# Side-chain swaps in a nanobody against an IS3 family transposase

The surface this nanobody covers lies near the C-terminal end of the target sequence, an IS3 family transposase from Bacilli (possibly a single domain of it). A loop there offers exposed backbone and hydrophobic side chains, and the helices on either side add arginine and methionine.

Target sequence: MAENLLNRDFVSEAPNQKWCTDITEMKDHVGNKLYLSAVIDLYDLFIVSYRYSNRNNNQLVEETIRAAFAANPQVKPLIHSDRGSQYTSYMYHGLMEEYGFVQSMSRAGYCLDNQPIERFFRLLKSEYYYRKKFDTAFHLEAGLNRFIDYYNKRRVTLKFNGLTPLMFRNQYEMAS

Starting nanobody: EVQLVESGGGLVQAGGSLRLSCVASGIDVEEHAMAWYRQPPGNERDWVATILDEQILYADSVKGRFTVSRDNAKNTLYLQMNSLEPEDTATYYCWDNFTLIWGQGTLVTVSS

Backbone model:
């Protein structure tokens, strides 16, 4: 089992140093499940990648991680997660070897270690998901795509002096 | 090509009001995150407020006293400053997040 290398140090000095990942469950109006896997950057709170499935499995996590590295080639972040079976699997270990990232995992029952991605999921649910009815899982997925795009590009936050996650990220890249 | 021009600064007594304007060219104010910053004499620039779409956020020091608005037809961003205090004395700058362009600034002096 990987150590908790994050150890409550959620402060990141640059994009792509520290990522957090987790999976959350949602349902359409009739109860069909949709799982959302996402990766958040701890520097700018940007959602680096996300994927959906009707199954909470290794393939969902694999697709999410591969998408994150496709969008950010050659980076080697610390990636923090809980101790879910997907993150302890041989598949996940293979991704670590392939991309060269460092694994960090929460201690069992220590929920504060994964707070940034959980805060994002709460925000997504409270601002969007709980306020609407979705006739199908496809309709839910399409709406979530629009919300996450809005969150990254158009949603301002006090944390960044009224900047969005993308705008905050771009300031770093232009200043470097 | 992108230009931001602030105006409306001046001398005002404590408790007074001023309205600043920022006229933009080369960009559309409705499509960009636009902000007001201020630089007190001898100090760094401080964030004042940001507007994007229908979202407006304010620094705690000005919340309730300052109001940001824009007129998309005139491509102009406004800062309405009420209940001014001597601590509000600064050069006020308009800023566009996408281009990172600053205006030239307009001086606001609040006398006690």
């Amino acid at each position: 089992m990987a150590e908790n290398l994050l150890n409550r140090d959620f402060v990141s000095e640059a994009p792509n140093q520290k990522w957090c990942t987790d999976i959350t469950e949602m349902k359409d109006h009739v109860g069909n499940k949709l799982y959302l896997s996402a990766v958040i950057d701890l520097y700018d709170l940007f959602i680096v990648s996300y994927r959906y499935s009707n199954r909470n499995n290794n393939q969902l996590v694999e697709e999410t991680i591969r998408a994150a590295f496709a969008a950010n080639p050659q980076v080697k972040p610390l990636i923090h997660s809980d101790r879910g079976s997907q993150y302890t699997s041989y598949m996940y270990h293979g991704l670590m070897e392939e991309y060269g990232f460092v694994q960090s995992m929460s201690r069992a029952g220590y929920c504060l270690d994964n707070q940034p991605i959980e805060r994002f999921f709460r925000l997504l649910k409270s601002e969007y998901y709980y306020r609407k009815k979705f006739d199908t899982a496809f309709h839910l997925e399409a709406g979530l795509n629009r919300f996450i795009d809005y969150y990254n590009k158009r949603r301002v936050t006090l944390k960044f002096n009224g900047l969005t996650p993308l705008m905050f990220r771009n300031q770093y890249e232009m200043a470097s | 090509e992108v230009q931001l021009v602030e105006s409306g600064g001046g001398l005002v007594q404590a408790g007074g009001s001023l309205r600043l304007s920022c006229v933009a060219s080369g960009i559309d104010v409705e499509e960009h995150a636009m902000a007001w910053y201020r630089q007190p004499p001898g100090n760094e620039r401080d964030w004042v407020a940001t507007i994007l779409d229908e979202q407006i956020l304010y620094a705690d020091s000005v919340k309730g006293r300052f109001t940001v608005s824009r007129d998309n037809a005139k491509n102009t961003l406004y800062l309405q400053m009420n209940s001014l205090e001597p601590e509000d004395t600064a050069t006020y700058y308009c800023w566009d997040n996408f281009t990172l362009i600053w205006g030239q600034g307009t001086l606001v002096t609040v006398s006690s």

Every structure and every effect on binding described here is computed, not measured. Residues are numbered sequentially along each chain, without an antibody numbering scheme. Each variant is made from the current lead, the best design so far, and compared with it. The starting nanobody is the first lead.

## 1. N97I

Binder N97, in CDR3, rests against target L163 and M167. Does a hydrophobic isoleucine suit these neighbours better?

Result: Predicted binding is essentially unchanged, and the lead keeps N97. I97 touches the same target residues. Binder F98 gains contact with target M167 while binder W95 loses target L163, so the gain and loss may cancel.

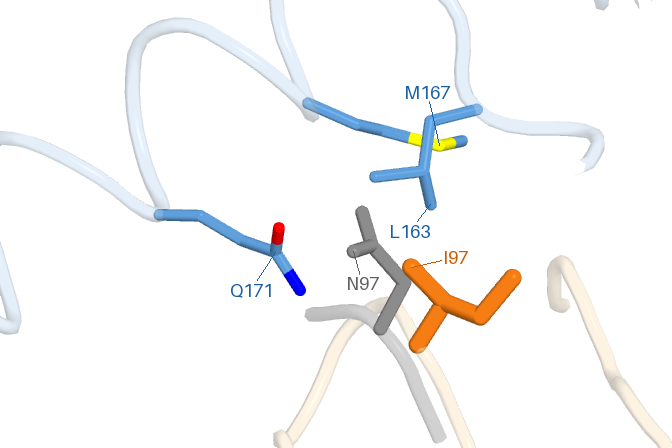
N97I beside target L163, M167 and Q171, with the old side chain gray, the new one orange and target residues blue. Here and below, any dashes link polar atoms that lie close in one sampled model; some don't hold up in repeat predictions, and the text doesn't count them.

## 2. L52A

Binder L52, in CDR2, lies against target R154 and V156. What happens when it shrinks to alanine?

Result: Predicted binding is greatly reduced, and the swap is dropped. The variant cannot be placed reliably on the target, so its contacts are unknown. Alanine is probably too short to cover the valine and the arginine's hydrocarbon stem.

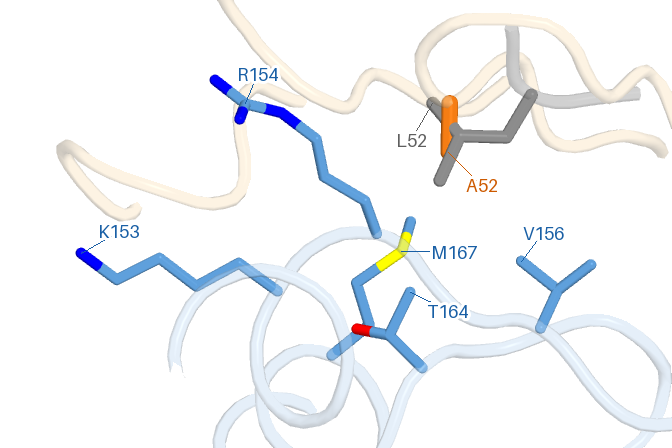
L52A with target K153, R154, V156, T164 and M167.

## 3. T50S

Binder T50, in CDR2, hydrogen-bonds to the backbone of target N161 and sits against G162. Can serine, which also carries a hydroxyl, stand in?

Result: The variant scores far below the current lead and has no dependable bound structure. Threonine's methyl group may both fill space beside the glycine and hold the hydroxyl in position.

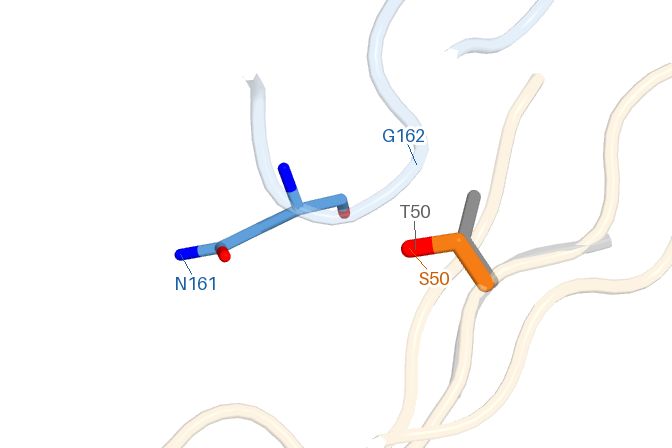
T50S overlaid on the lead's pose, near target N161 and G162.

## 4. Q55G

Binder Q55, in CDR2, hydrogen-bonds to the backbone of target R154 and V156 and also leans on V156. How does glycine fare here?

Result: The swap is predicted to impair binding severely, and Q55 stays. No clear binding mode emerges. Glycine cannot make the side-chain hydrogen bonds, and its flexibility may also loosen CDR2.

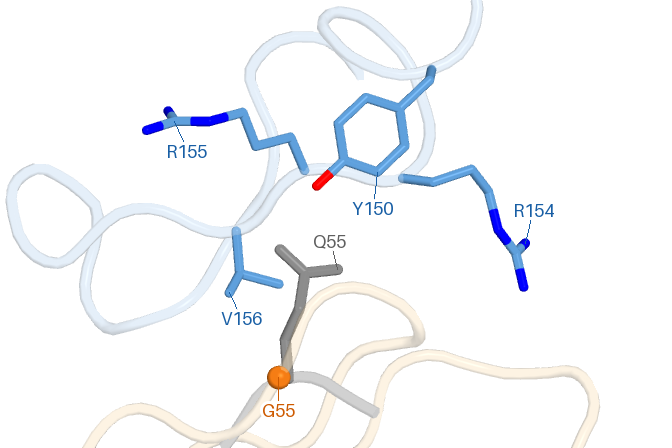
Q55G overlaid on the lead's pose, with target Y150, R154, R155 and V156.

## 5. D53L/N97K

Binder D53, in CDR2, forms a salt bridge with target R154, while binder N97 touches target L163 and M167. What follows from leucine at the first position and lysine at the second?

Result: The predicted effect is strongly negative, the placement is uncertain, and neither swap is kept. Losing the salt bridge could be costly, as could putting a charge beside hydrophobic residues, but this variant cannot separate the two.

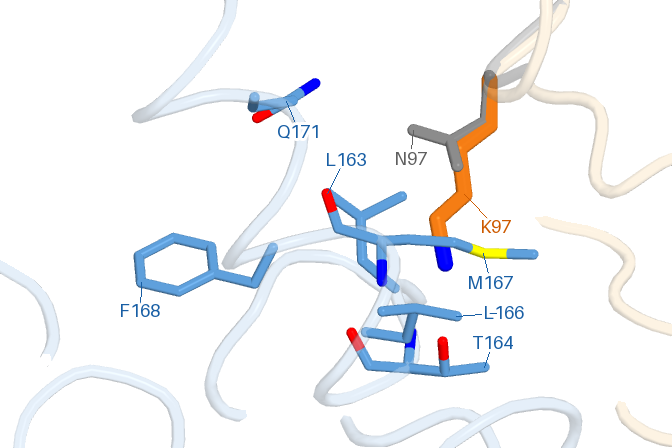
N97K overlaid on the lead's pose, among target residues including L163, M167 and Q171.

## 6. L52I

Binder L52 contacts target R154 and V156. Does its isomer, isoleucine, behave any differently?

Result: Predicted binding falls sharply, so the lead stands. There is no trustworthy complex to inspect. Isoleucine branches closer to the backbone, which suggests that shape and reach matter here beyond hydrophobicity alone.

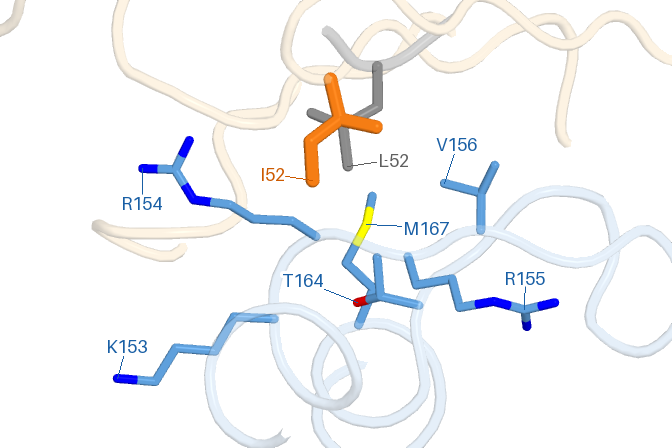
L52I among target residues including R154, V156, T164 and M167.

## 7. L57W

Binder L57, in CDR2, lies along V156, T157 and L158 of the target loop. What does the broad ring of tryptophan do here?

Result: The variant scores far below the current lead and is set aside. Its position on the target is unresolved, but the rigid indole may be too bulky to fit against the loop.

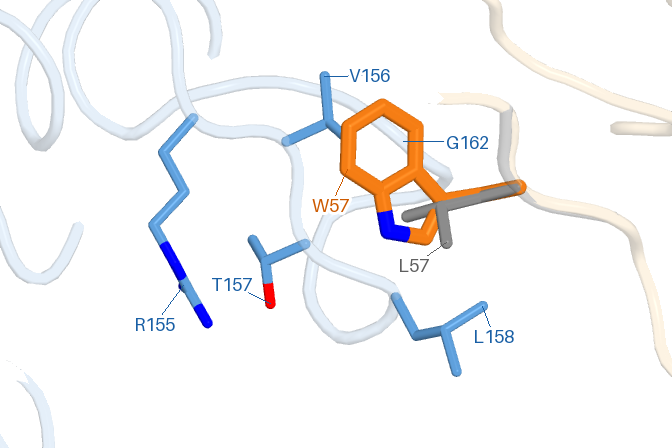
L57W overlaid on the lead's pose, with target R155, V156, T157, L158 and G162.

## 8. T50K

Binder T50 meets the target loop at N161 and G162. How does lysine, a longer and charged hydrogen-bond donor, compare?

Result: The swap is predicted to impair binding greatly, leaving no credible docked arrangement. So close to the target backbone, there is probably little room for a long chain or for water around its charge.

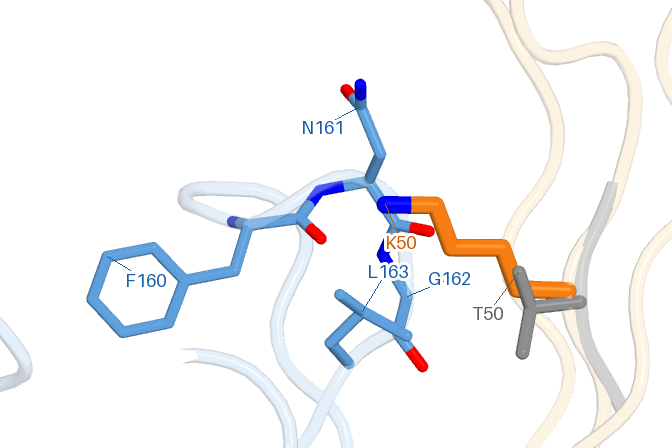
T50K overlaid on the lead's pose, with target F160, N161, G162 and L163.

## 9. E31N

Binder E31, in CDR1, only grazes target R154. Does a change to neutral asparagine matter?

Result: Predicted binding is reduced, the bound geometry is uncertain, and E31 is retained. Such a faint contact does not explain the loss, though longer-range attraction between glutamate and arginine might.

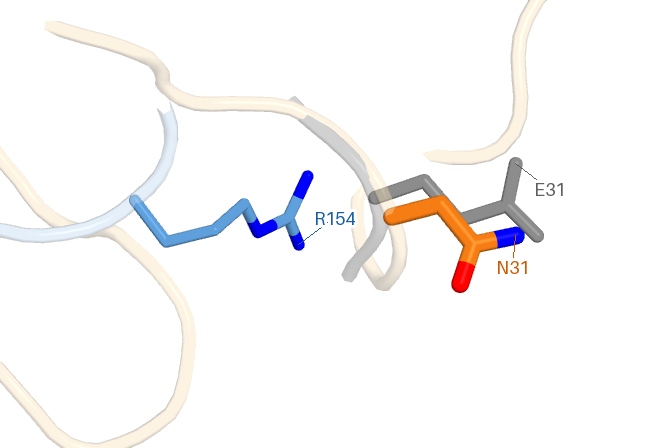
E31N near target R154.

## 10. T50Q

The hydroxyl of binder T50 bonds to the backbone of target N161, next to G162. Can glutamine's neutral amide take over?

Result: The predicted effect is negative, though milder than with serine or lysine, and T50 stays. Again the complex is poorly defined. With smaller and larger replacements both losing, threonine's compact, branched shape seems to be what fits.

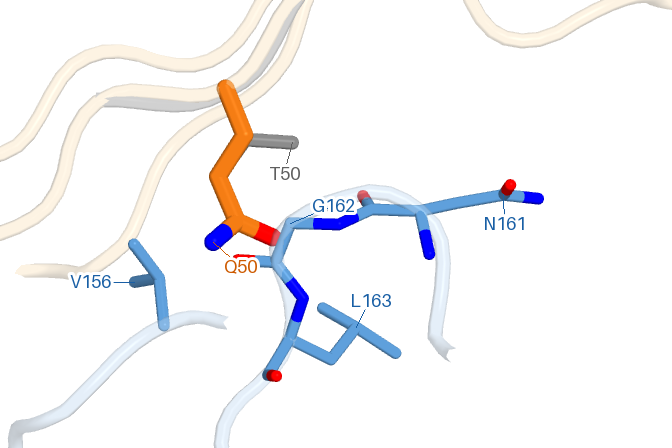
T50Q overlaid on the lead's pose, with target V156, N161, G162 and L163.

## 11. L52Y

Binder L52 covers target R154 and V156. What happens with a larger, aromatic tyrosine?

Result: Predicted binding is greatly improved, and this variant becomes the current lead. Y52 keeps leucine's contacts and extends to target T164 and M167. The flat ring appears to span a stretch of surface that alanine, isoleucine and leucine cannot.

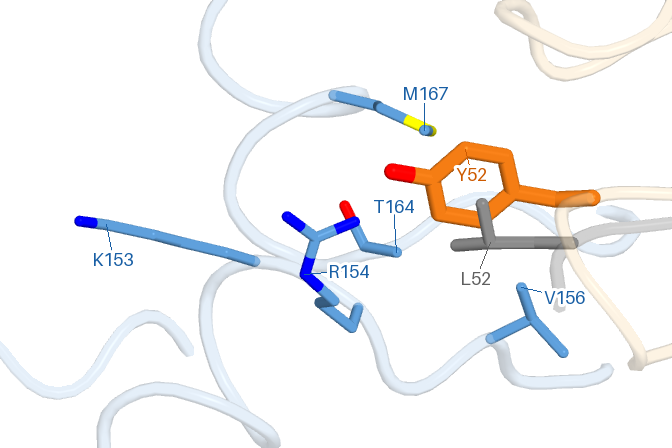
L52Y with target K153, R154, V156, T164 and M167.

## 12. Q55E

Binder Q55 still hydrogen-bonds to the backbone of target R154 and V156. How does glutamate, similar in shape but negatively charged, perform?

Result: The variant scores far below the current lead, with no reliable placement, and is discarded. Glutamate cannot donate hydrogen bonds to backbone carbonyls. Together with the glycine result, this suggests that the amide's donor group is important.

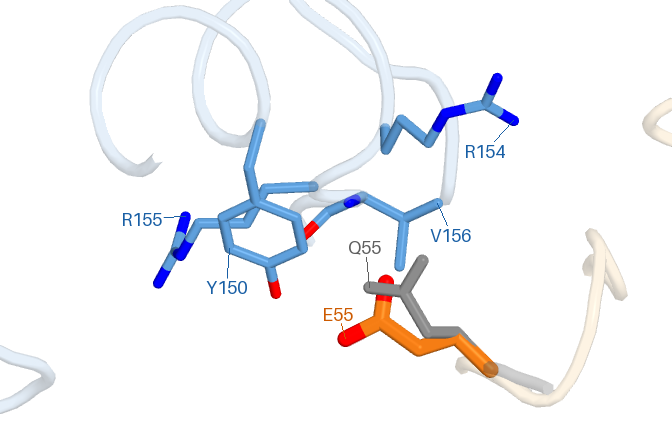
Q55E overlaid on the lead's pose, with target Y150, R154, R155 and V156.

## 13. T50S/F98Y

Binder T50 engages target N161 and G162, while binder F98, in CDR3, just brushes target M174. With Y52 present, what do serine and tyrosine do at these respective positions?

Result: The pair is predicted to impair binding severely and is not carried forward. Its contacts cannot be assigned. T50S was very costly alone in variant 3 and may account for this loss too, leaving the effect of F98Y unknown.

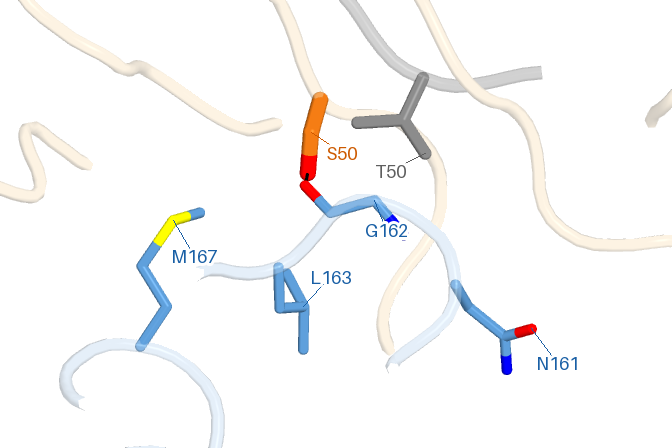
T50S with target N161, G162, L163 and M167.

## 14. N97P

In the current lead, binder N97 rests on target M167. What is the effect of putting proline into CDR3 here?

Result: The swap is predicted to improve binding and joins L52Y in the lead. P97 contacts target L163 as well as M167. Elsewhere, binder Y52 gains a hydrogen bond to target R154 and binder F98 meets target M167, while binder L57 loses contact with target G162. Isoleucine touched the same residues as proline without benefit, albeit in an earlier lead, so the advantage may come from restraining the loop.

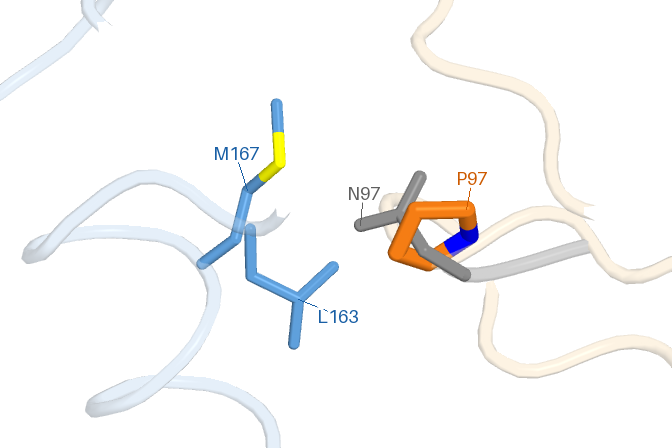
N97P beside target L163 and M167.

## 15. F98Q/L100N

In CDR3, binder F98 now lies against target M167, and binder L100 against target Q171 and M174. What happens when both become polar amides?

Result: The predicted effect is positive, and both swaps enter the lead. Q98 still touches target M167, and N100 keeps M174 but not Q171. These contacts do not explain the gain. Polar groups may suit partly exposed positions, but neither swap can be credited alone.

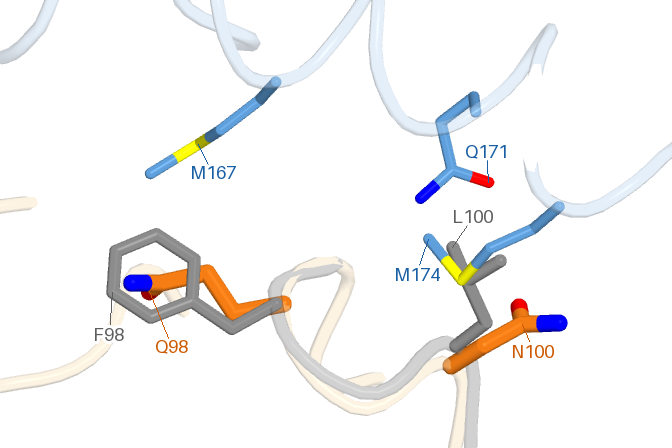
F98Q/L100N with target M167, Q171 and M174.

## 16. L57V

Binder L57 runs alongside target V156, T157 and L158. How does the shorter valine compare?

Result: Predicted binding is about the same, and the lead keeps L57. V57 makes only glancing contact with target V156, L158 and G162. Close packing here seems to add little, which fits the idea that tryptophan's problem is bulk.

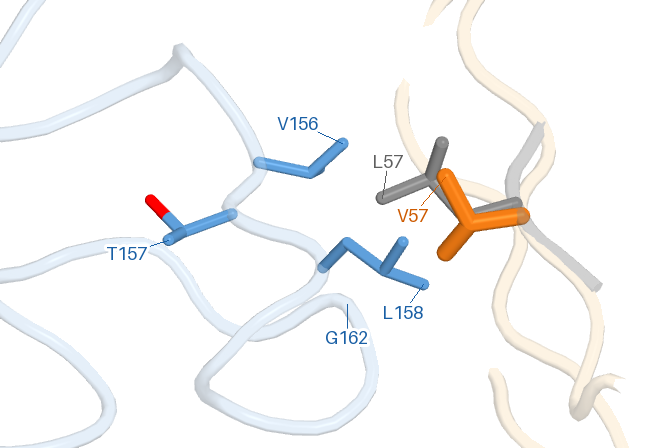
L57V with target V156, T157, L158 and G162.

## 17. Y52N/L57M

Binder Y52 hydrogen-bonds to target R154 and lies across R154, V156, T164 and M167, while binder L57 lines target V156 to L158. What do asparagine at 52 and methionine at 57 bring?

Result: Predicted binding is greatly reduced, no convincing complex emerges, and the lead stands. Loss of the ring is the likelier cause, given how sensitive position 52 is to size and shape, although methionine may contribute.

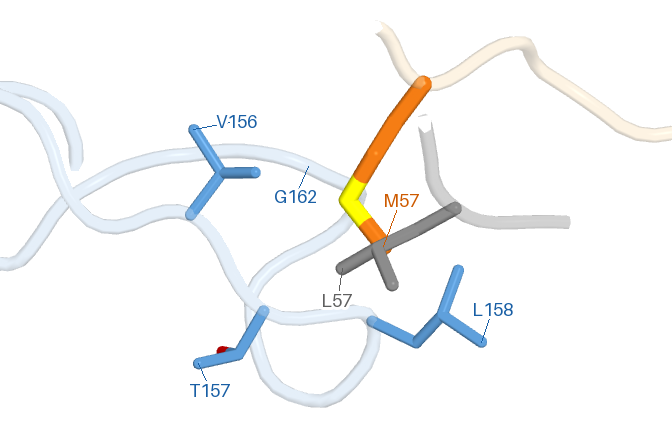
L57M with target V156, T157, L158 and G162.

## What this target wants from a binder

The best design overall is variant 15, which carries L52Y/N97P/F98Q/L100N. It scores far above the starting nanobody, and its interface is modelled with confidence.

Final nanobody: EVQLVESGGGLVQAGGSLRLSCVASGIDVEEHAMAWYRQPPGNERDWVATIYDEQILYADSVKGRFTVSRDNAKNTLYLQMNSLEPEDTATYYCWDPQTNIWGQGTLVTVSS

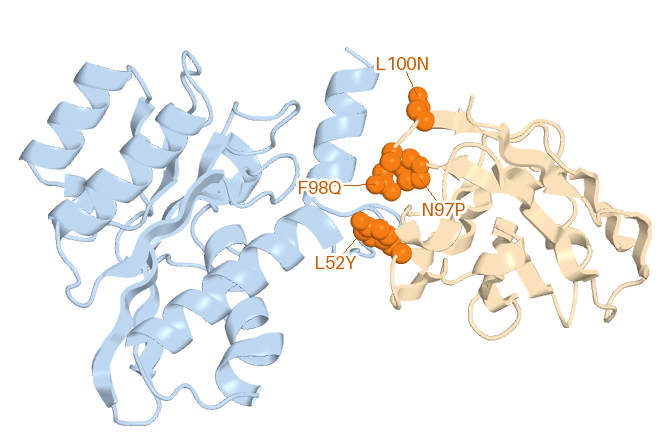
The final complex, with the target pale blue, the binder pale orange and the L52Y/N97P/F98Q/L100N side chains as orange spheres.

The predictions favor a closely fitted CDR2. Binder position 50 prefers threonine against the backbone of target N161 and G162, and position 55 prefers a glutamine amide against the backbone of target R154 and V156. Position 52 does best with tyrosine, reaching from target R154 to M167. Acidic residues near target R154 also appear useful, although binder E31 makes little direct contact and binder D53 is never swapped alone. Binder A33, W47 and W95 add contacts with target M167, L158/N161 and L163/Q171 respectively, but their importance is untested.

In CDR3, the predictions favor proline at 97, which in the final model sits against target L163 and makes a backbone hydrogen bond to Q171, together with the polar pair Q98 and N100.

They disfavor serine or long side chains at binder position 50, small or β-branched residues at 52, and glycine or glutamate at 55. Position 57 accepts leucine or valine, but the bulk of tryptophan is predicted to be costly.